User: I'm looking at a nanobody against a transcriptional regulator, and I'd like to go through some mutations one at a time.
The target, the anaerobic benzoate catabolism transcriptional regulator from Eubacteriales: MNEIIKTVGERLKHCRMRKGLSQEQLAEKCGLHPTYIGQVERGEKNATIESIWKIANALELPLEVLFEKLVEYYSEEENLSAQAYNILDTLSKDDQRLMLTILNCIVKFRNK
The starting nanobody: EVQLVESGGGLVQAGGSLRLSCVASGIGFRSGIRAWYRQPPGNERDWVATIYRDNTEYADSVKGRFTVSRDNAKNTLYLQMNSLEPEDTATYYCWDWGNNIWGQGTLVTVSS

Structure prediction before any mutation:
């Protein structure tokens, strides 16, 4: 549980540093205290979803990127669902739709 | 087990070039954000470069001199460093966004 909080914090810190912002500058942009920013980045606070949203918006960071793959050690040999996700993620939306159509057809054939 | 191992550091003359490698094990590489950081002697870690899919971004201090790239088949991240200056002397680390892990670092010393 604390590892997730630490991971989110390090991701936010990374994005802040990329933008060349101090914690004080980021706090001003998102309407939070600089001390709170520091605590979030170090994983010392269970930040509210609202606070995370404010920080992410100030960094122009989509929440789906911030929360990407938070929980799991991926051994691709051991997690077939994650492997399938990673394969599809490399394709355009149109190709993803095609692959799902093909997959559904295969599943229906096997069930027969 | 997720691990990052940097290599390729060493002593180089100012104006020279060096290529660092970061080999990852136990993690999927393709969709994750990876970054290079460096820690000059007696200073904090500074962000150097980020790669996300085919997109790269660089700190102003290294733009035009450093190039980050990856080899997905070998699960390896590279940092090509050209036109090195003494100010580039640091321990260089790679960092994985997905698992929030750091490598052990590889020392680069640039002599005048």
């Amino acid at each position: 549980m604390n590892e997730i909080i630490k991971t989110v914090g390090e991701r936010l810190k990374h994005c802040r540093m990329r933008k060349g912002l101090s914690q004080e500058q980021l706090a001003e942009k998102c309407g939070l205290h600089p001390t709170y920013i520091g605590q979030v980045e170090r994983g010392e606070k269970n930040a509210t979803i609202e606070s995370i949203w404010k920080i992410a918006n100030a960094l122009e960071l989509p929440l789906e990127v911030l929360f990407e793959k938070l929980v799991e050690y991926y051994s691709e040999e051991e997690n077939l669902s994650a492997q399938a996700y990673n394969i599809l993620d490399t394709l355009s939306k149109d190709d993803q739709r095609l692959m799902l159509t093909i997959l559904n057809c295969i599943v229906k054939f096997r069930n027969k | 087990e997720v691990q990052l191992v940097e290599s390729g550091g060493g002593l180089v003359q100012a104006g020279g070039s060096l290529r660092l490698s970061c080999v990852a094990s136990g993690i999927g590489f393709r969709s994750g954000i990876r970054a290079w950081y460096r820690q000059p002697p007696g200073n904090e870690r500074d962000w150097v470069a980020t790669i996300y899919r085919d997109n790269t971004e660089y700190a102003d201090s290294v733009k035009g001199r450093f190039t980050v790239s990856r080899d997905n088949a070998k699960n390896t991240l590279y940092l090509q460093m050209n036109s090195l200056e003494p100010e580039d002397t640091a321990t260089y680390y790679c960092w994985d966004w997905g698992n929030n892990i750091w490598g052990q670092g590889t020392l680069v010393t640039v002599s005048s």
Where does the nanobody sit?

Expert: Mostly on target helices, along Lys6 to Arg18 and around Val65, Leu66, Glu72 and Tyr73, plus the loop residues Glu68 and Lys69. It is a strongly charged surface with a few greasy spots. The nanobody's Trp95, Trp97 and Asn100 cover much of it. Numbering simply counts along each chain, so it isn't an antibody scheme. Both the structures and the effects we'll discuss are computed, judged at the modelled interface, and not measured.

User: Start with N100D. Asn100, in CDR3, rests against the target's Thr7 and Glu10. Does the mutation raise, lower or preserve binding?

Expert: It is predicted to lower it, so the start remains the running best. The model can't place this mutant reliably, so there are no new contacts to read. A likely reason is charge: Asp brings a negative group close to the target's Glu10, also negative.

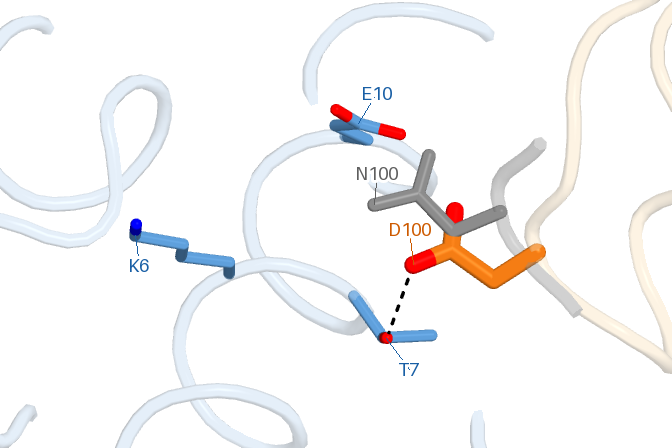
Close-up of N100D, with the old side chain in gray, the new one in orange and the target's Lys6, Thr7 and Glu10 in blue. Each close-up shows one of several predicted models, with close polar atoms joined by dashes; only those that persist from model to model count as bonds in the text.

User: Next, T50S in CDR2. Thr50 hydrogen-bonds to the target's His14 and lies against it. Is the mutant expected to keep, gain or lose binding?

Expert: It is likely to keep it, about level with the running best, which stays unchanged. The pose shifts, and Ser50 only grazes the target's His14 and Arg18. Tyr52 gains a hydrogen bond to the target's Glu68, while Gly98 loses its backbone one to Arg11. Perhaps these changes roughly cancel.

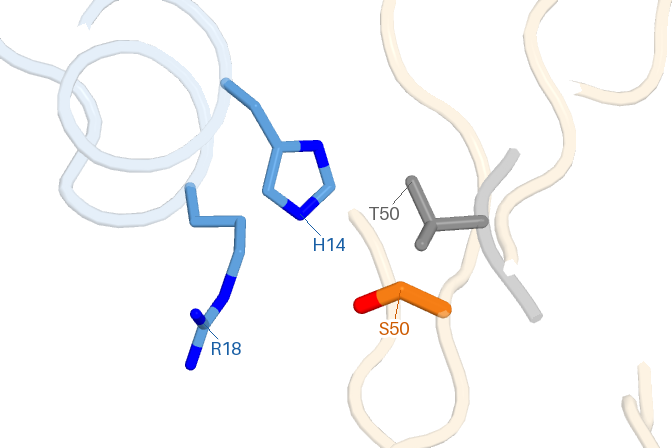
Close-up of T50S beside the target's His14 and Arg18.

User: Now a triple mutant in CDR2: T50E, D54G and N55R. Thr50 has its His14 contact, while Asp54 and Asn55 have no steady target contact. What happens to binding?

Expert: It likely goes up, and this mutant becomes the running best. Glu50 keeps the hydrogen bond to the target's His14 and adds a salt bridge with Arg18. The pose shifts too, and Arg30 now pairs with the target's Glu72. Opposite charges meeting may explain the gain, but the three mutations aren't separated. Gly54 and Arg55 still touch nothing steadily.

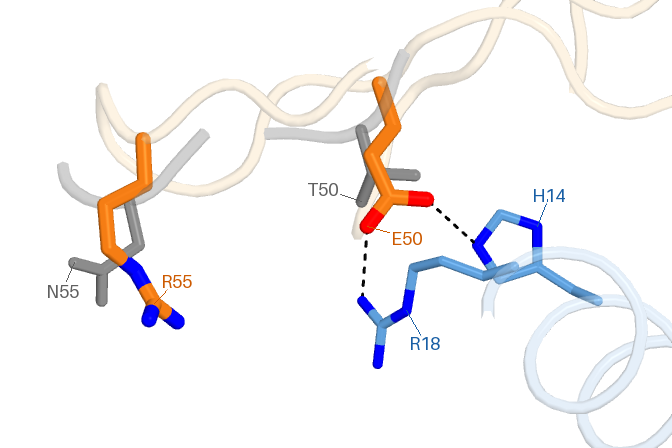
Close-up of T50E and N55R near the target's His14 and Arg18.

User: On that background, G98S. Gly98, in CDR3, offers a backbone hydrogen bond to the target's Arg11. True or false: relative to the running best, it would favor binding?

Expert: False; binding is predicted to be essentially unaffected, and the mutation isn't carried forward. Ser98 keeps the same backbone bond, and its side chain adds no steady contact. Arg30 now lies against the target's Lys69, a like charge, which may offer little benefit.

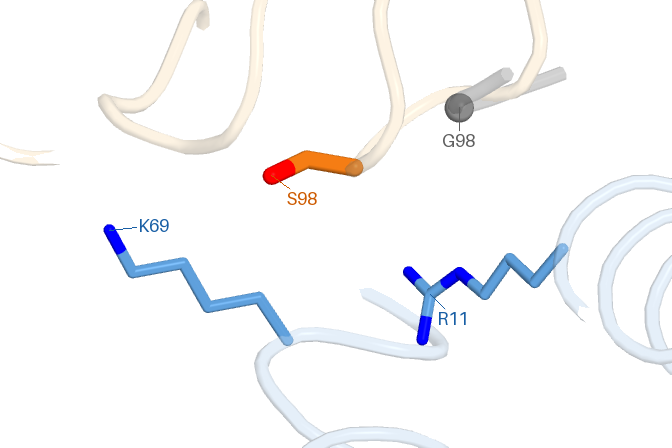
Close-up of G98S with the target's Arg11 and Lys69.

User: What about R30G, A35S and N100D together? Arg30 pairs with the target's Glu72, Ala35 grazes His14, and Asn100 sits against Thr7 and Glu10. Is binding raised, lowered or preserved?

Expert: Lowered, by a large predicted margin; the running best stands. The mutant has no reliable placement, so its contacts can't be read. Gly30 cannot form the salt bridge to Glu72, and Asp100 again puts negative charge near Glu10. Either could contribute, but the trio doesn't say how much.

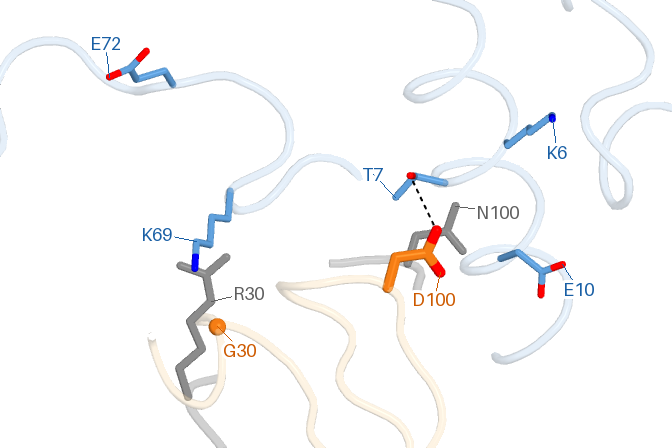
Close-up of N100D and R30G with the target's Lys6, Thr7, Glu10, Lys69 and Glu72.

User: Then R30M, W97F and N100I. Trp97 makes a backbone hydrogen bond to the target's Arg11 and covers Arg11, His14, Cys15, Val65 and Leu66. Arg30 and Asn100 are as before. Would the mutant keep, gain or lose binding?

Expert: It is likely to lose binding, so the running best is kept. Met30 has no steady target contact. Phe97 keeps the backbone bond but no longer reaches Cys15 or Leu66, probably because its ring is smaller. Ile100 still touches Thr7 and Glu10, while Trp95 loses Glu10. The blame can't be divided among the three.

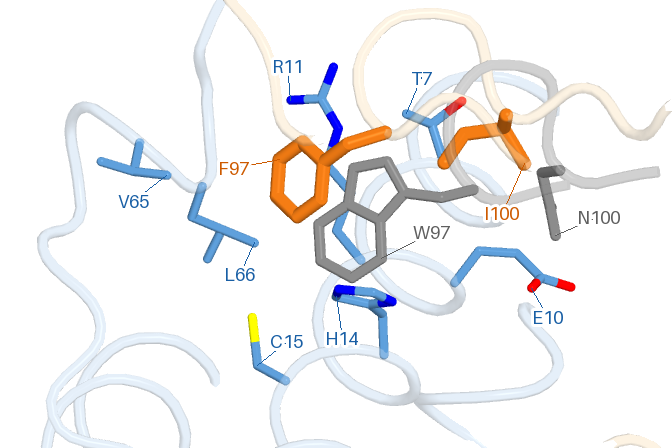
Close-up of W97F and N100I with the target's Thr7, Glu10, Arg11, His14, Cys15, Val65 and Leu66.

User: N100Q by itself, then, with Asn100 against Thr7 and Glu10. What happens to binding?

Expert: It likely goes down, and the running best doesn't change. Gln100 touches the same two target residues, and Ser31 even gains a hydrogen bond to the target's Asp89, but Trp95 loses its contact with Glu10. Gln is one carbon longer than Asn, so it may fit this spot less neatly.

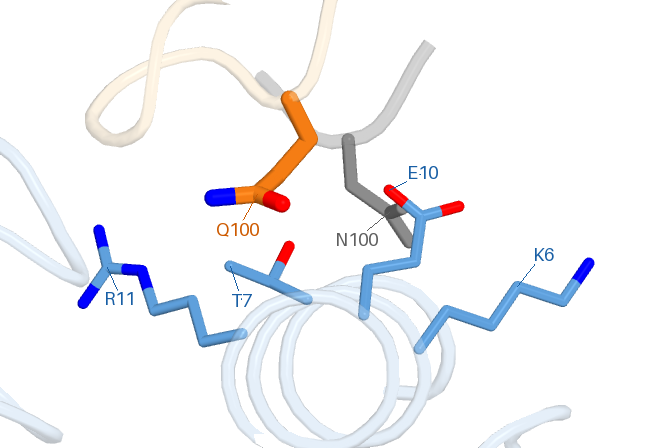
Close-up of N100Q with the target's Lys6, Thr7, Glu10 and Arg11.

User: And R30M with W97F, leaving Asn100 alone? Arg30 has its Glu72 salt bridge, and Trp97 its broad contact. True or false: the pair would favor binding relative to the running best?

Expert: False; it is predicted to disfavor binding strongly, and it is dropped. The model can't settle on a placement. Losing a positive charge and a large aromatic surface is a plausible cause, though the two aren't separated. Nothing in the contacts explains why this pair fares even worse than the triple mutant with Ile100.

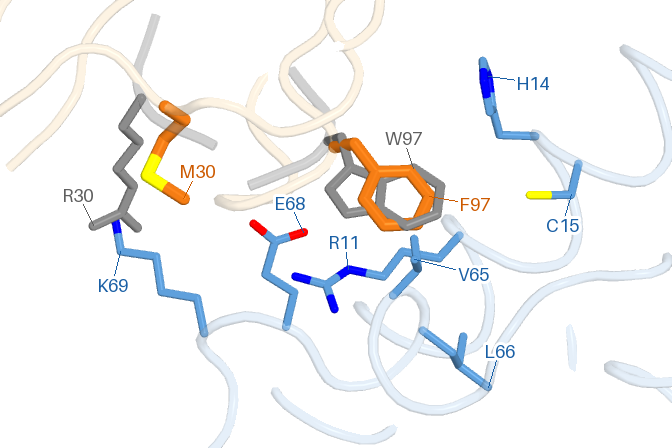
Close-up of W97F and R30M with the target's Arg11, His14, Cys15, Val65, Leu66, Glu68 and Lys69.

User: Back to position 98, with G98T. Gly98 has only its backbone bond to Arg11. Does this raise, lower or preserve binding?

Expert: It is predicted to raise it, and Thr98 joins the running best. The backbone bond to the target's Arg11 remains, and the side chain now rests against Lys69. That added contact probably helps, and Thr has a methyl group that Ser lacks.

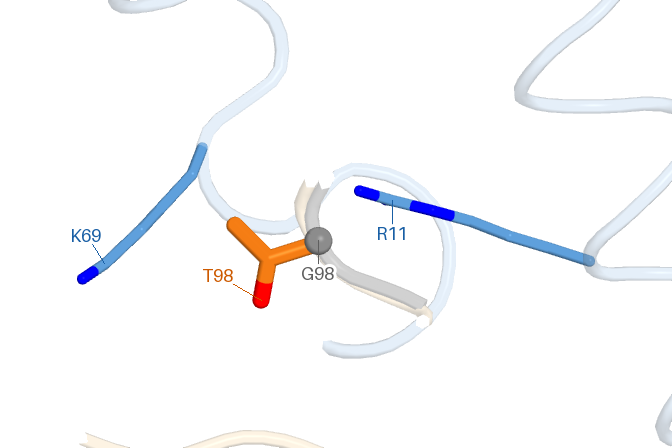
Close-up of G98T with the target's Arg11 and Lys69.

User: Now G28R, R53Y and T98S. Gly28 has no steady target contact, Arg53 grazes Glu68, and Thr98 has its Arg11 and Lys69 contacts. Is the mutant expected to keep, gain or lose binding?

Expert: It will likely lose binding, so all three are left out. Ser98 keeps the backbone bond but not the contact with the target's Lys69, which may be part of the loss. Arg28 and Tyr53 make no steady contact, and Trp95 picks up Arg11. The three effects remain mixed.

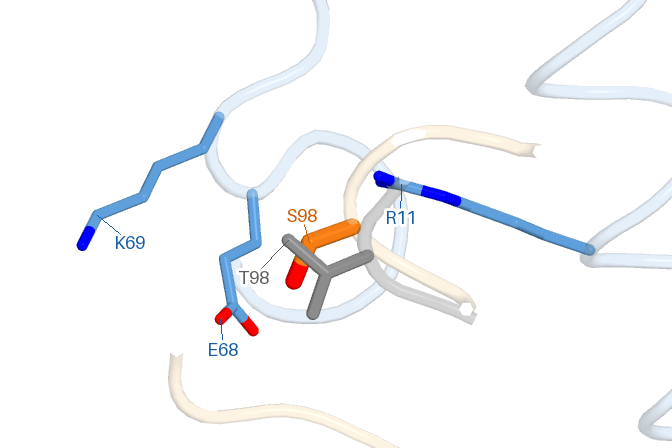
Close-up of T98S with the target's Arg11, Glu68 and Lys69.

User: Y52E next. Tyr52, in CDR2, only grazes the target's Glu68. What happens to binding?

Expert: It likely goes up, and Glu52 is carried forward. Glu52 itself has no steady target contact. The gains are in its neighbors: Glu57 forms a salt bridge with the target's Arg18, Trp95 reaches Arg11, and Trp97 hydrogen-bonds to Glu68. Why this mutation brings them about isn't clear from the contacts.

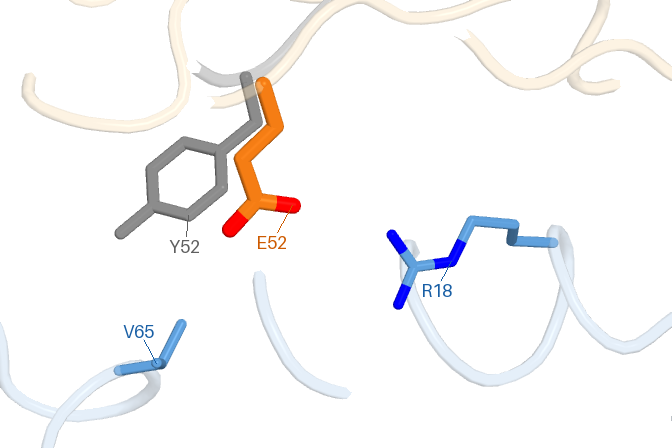
Close-up of Y52E, the old binder laid onto the new pose, with the target's Arg18 and Val65.

User: Suppose position 52 becomes Arg instead, as F29L plus E52R. Neither Phe29 nor Glu52 has a steady target contact. True or false: this would favor binding relative to the running best?

Expert: False; it is predicted to disfavor binding, and Glu52 stays. Arg52 does form a salt bridge with the target's Glu68, but Trp97 loses its hydrogen bond to that same residue. The new pairing may come at the expense of the old one. Leu29 touches nothing steadily, and its share is unknown.

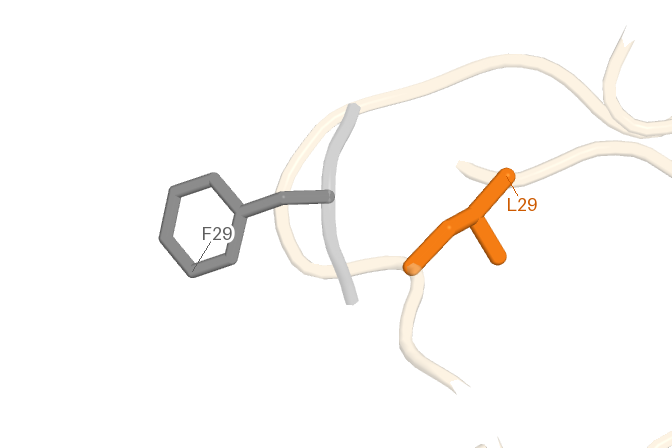
Close-up of F29L, the old binder laid onto the new pose, with no target residue close enough to be drawn.

User: How about R34M with N99K? Arg34 grazes the target's Glu68, and Asn99 has no steady contact. Is binding raised, lowered or preserved?

Expert: Raised, according to the prediction, so both mutations enter the running best. Lys99 now lies against the target's Tyr73, and Trp102 gains contact with Glu10. Met34 has no steady contact. The longer Lys side chain may account for the reach to Tyr73, but the pair shares the credit.

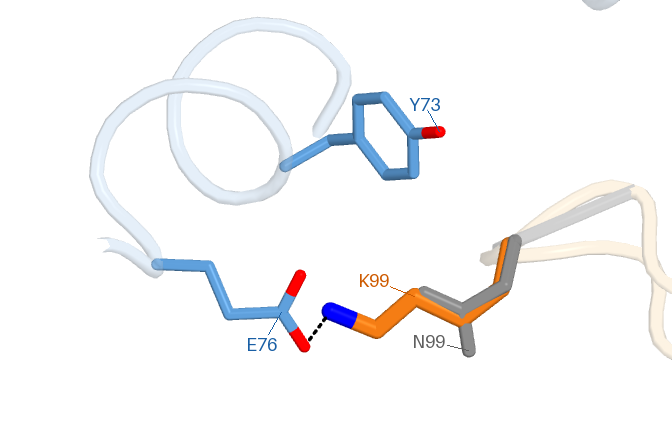
Close-up of N99K with the target's Tyr73 and Glu76.

User: Then E50Q, W97Y and T98H. Glu50 holds the target's His14 and Arg18, Trp97 spans Arg11 to Val65 and bonds to Glu68, and Thr98 has Arg11 and Lys69. Would this mutant keep, gain or lose binding?

Expert: It is expected to lose binding, and the running best stands. Gln50 still hydrogen-bonds to His14 but, being neutral, has no salt bridge with Arg18. Tyr97 rests only against Arg11 and swaps its Glu68 bond for one to the backbone of Val65. His98 touches Glu68 and Lys69, and Asn100 gains a hydrogen bond to Thr7. Lost charge and aromatic contact may both matter.

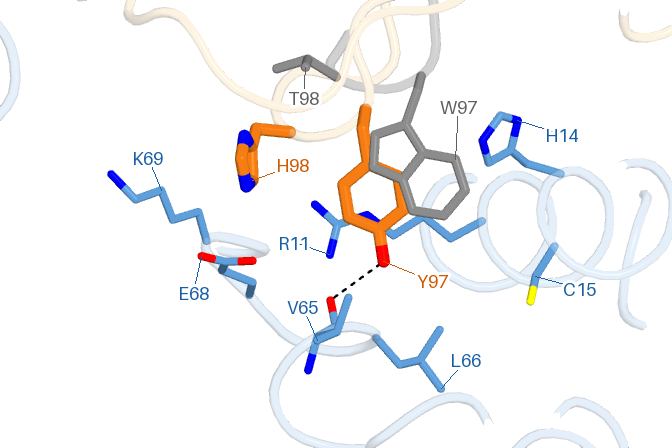
Close-up of W97Y and T98H with the target's Arg11, His14, Cys15, Val65, Leu66, Glu68 and Lys69.

User: And I33L, T98R and N100I? Ile33 grazes the target's His14 and Arg18, Thr98 has Arg11 and Lys69, and Asn100 has Thr7 and Glu10. What happens to binding?

Expert: It likely goes down, so none is kept. Arg98 forms a salt bridge with the target's Asp89, but it sits near the like-charged Lys69 and loses the backbone bond to Arg11. Trp95 also loses Arg11, and Trp102 loses Glu10. Leu33 and Ile100 keep the old contacts. Charge repulsion at Lys69 may contribute, though the mutations aren't separated.

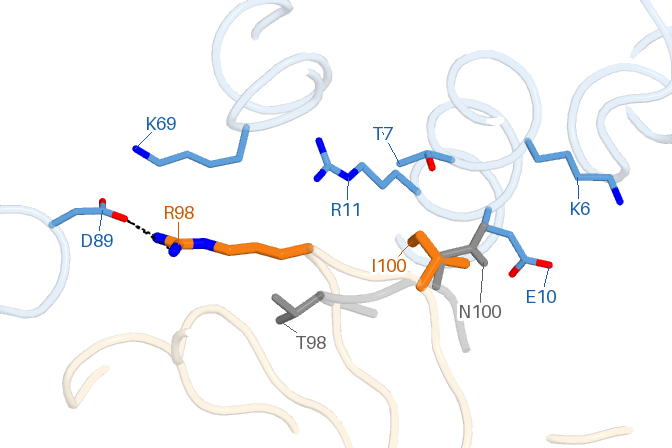
Close-up of T98R and N100I with the target's Lys6, Thr7, Glu10, Arg11, Lys69 and Asp89.

User: Now W95L. Trp95 lies against the target's Glu10, Arg11 and His14. True or false: it would favor binding relative to the running best?

Expert: False; it is predicted to disfavor binding by a large margin, and Trp95 stays. The mutant can't be placed with confidence. Leu is smaller and not aromatic, so it probably can't cover those three residues as Trp does.

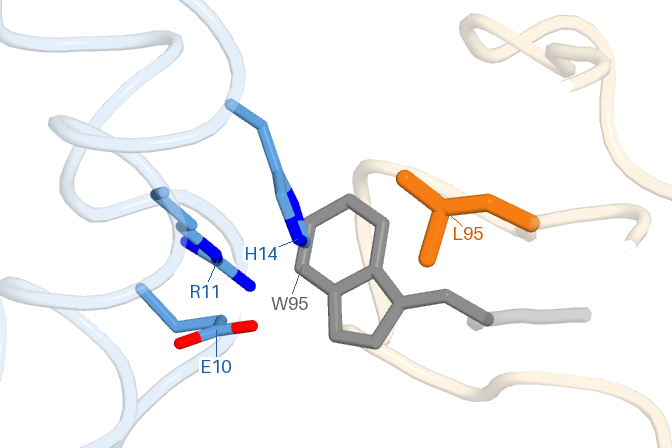
Close-up of W95L with the target's Glu10, Arg11 and His14.

User: So which design comes out on top, and what does this target want from a binder?

Expert: The best is the running best as it stood after R34M and N99K. It carries T50E, D54G, N55R, G98T, Y52E, R34M and N99K, and is predicted to be far better than the start, with moderate confidence in its interface.
The final nanobody: EVQLVESGGGLVQAGGSLRLSCVASGIGFRSGIMAWYRQPPGNERDWVAEIERGRTEYADSVKGRFTVSRDNAKNTLYLQMNSLEPEDTATYYCWDWTKNIWGQGTLVTVSS

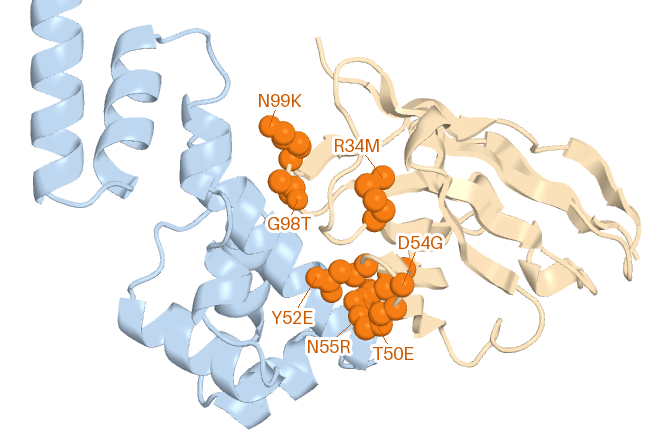
The whole final complex, target in pale blue and binder in pale orange, with the side chains that differ from the start as orange spheres.

The predictions favor large aromatics at the center. Trp95 has the clearest case, since Leu alone is costly. Trp97 also looks important, though Phe and Tyr were tried only alongside other mutations.

Position 100 favors Asn: Asp and Gln each do worse alone, and Ile does worse in company. Avoid acid there, close to the target's Glu10. Position 98 favors Thr, which improves on Gly where Ser doesn't; Ser, His and Arg in place of Thr appear only in losing combinations.

Elsewhere, matching charge seems to help. An acid at position 50 suits the target's Arg18 and His14, and Arg30 suits Glu72, but both lessons rest on combined mutations. So does Lys99 beside Tyr73. Glu52 beats Tyr for reasons the contacts leave open, and the one mutant with Arg there shows that a new salt bridge doesn't guarantee a better design.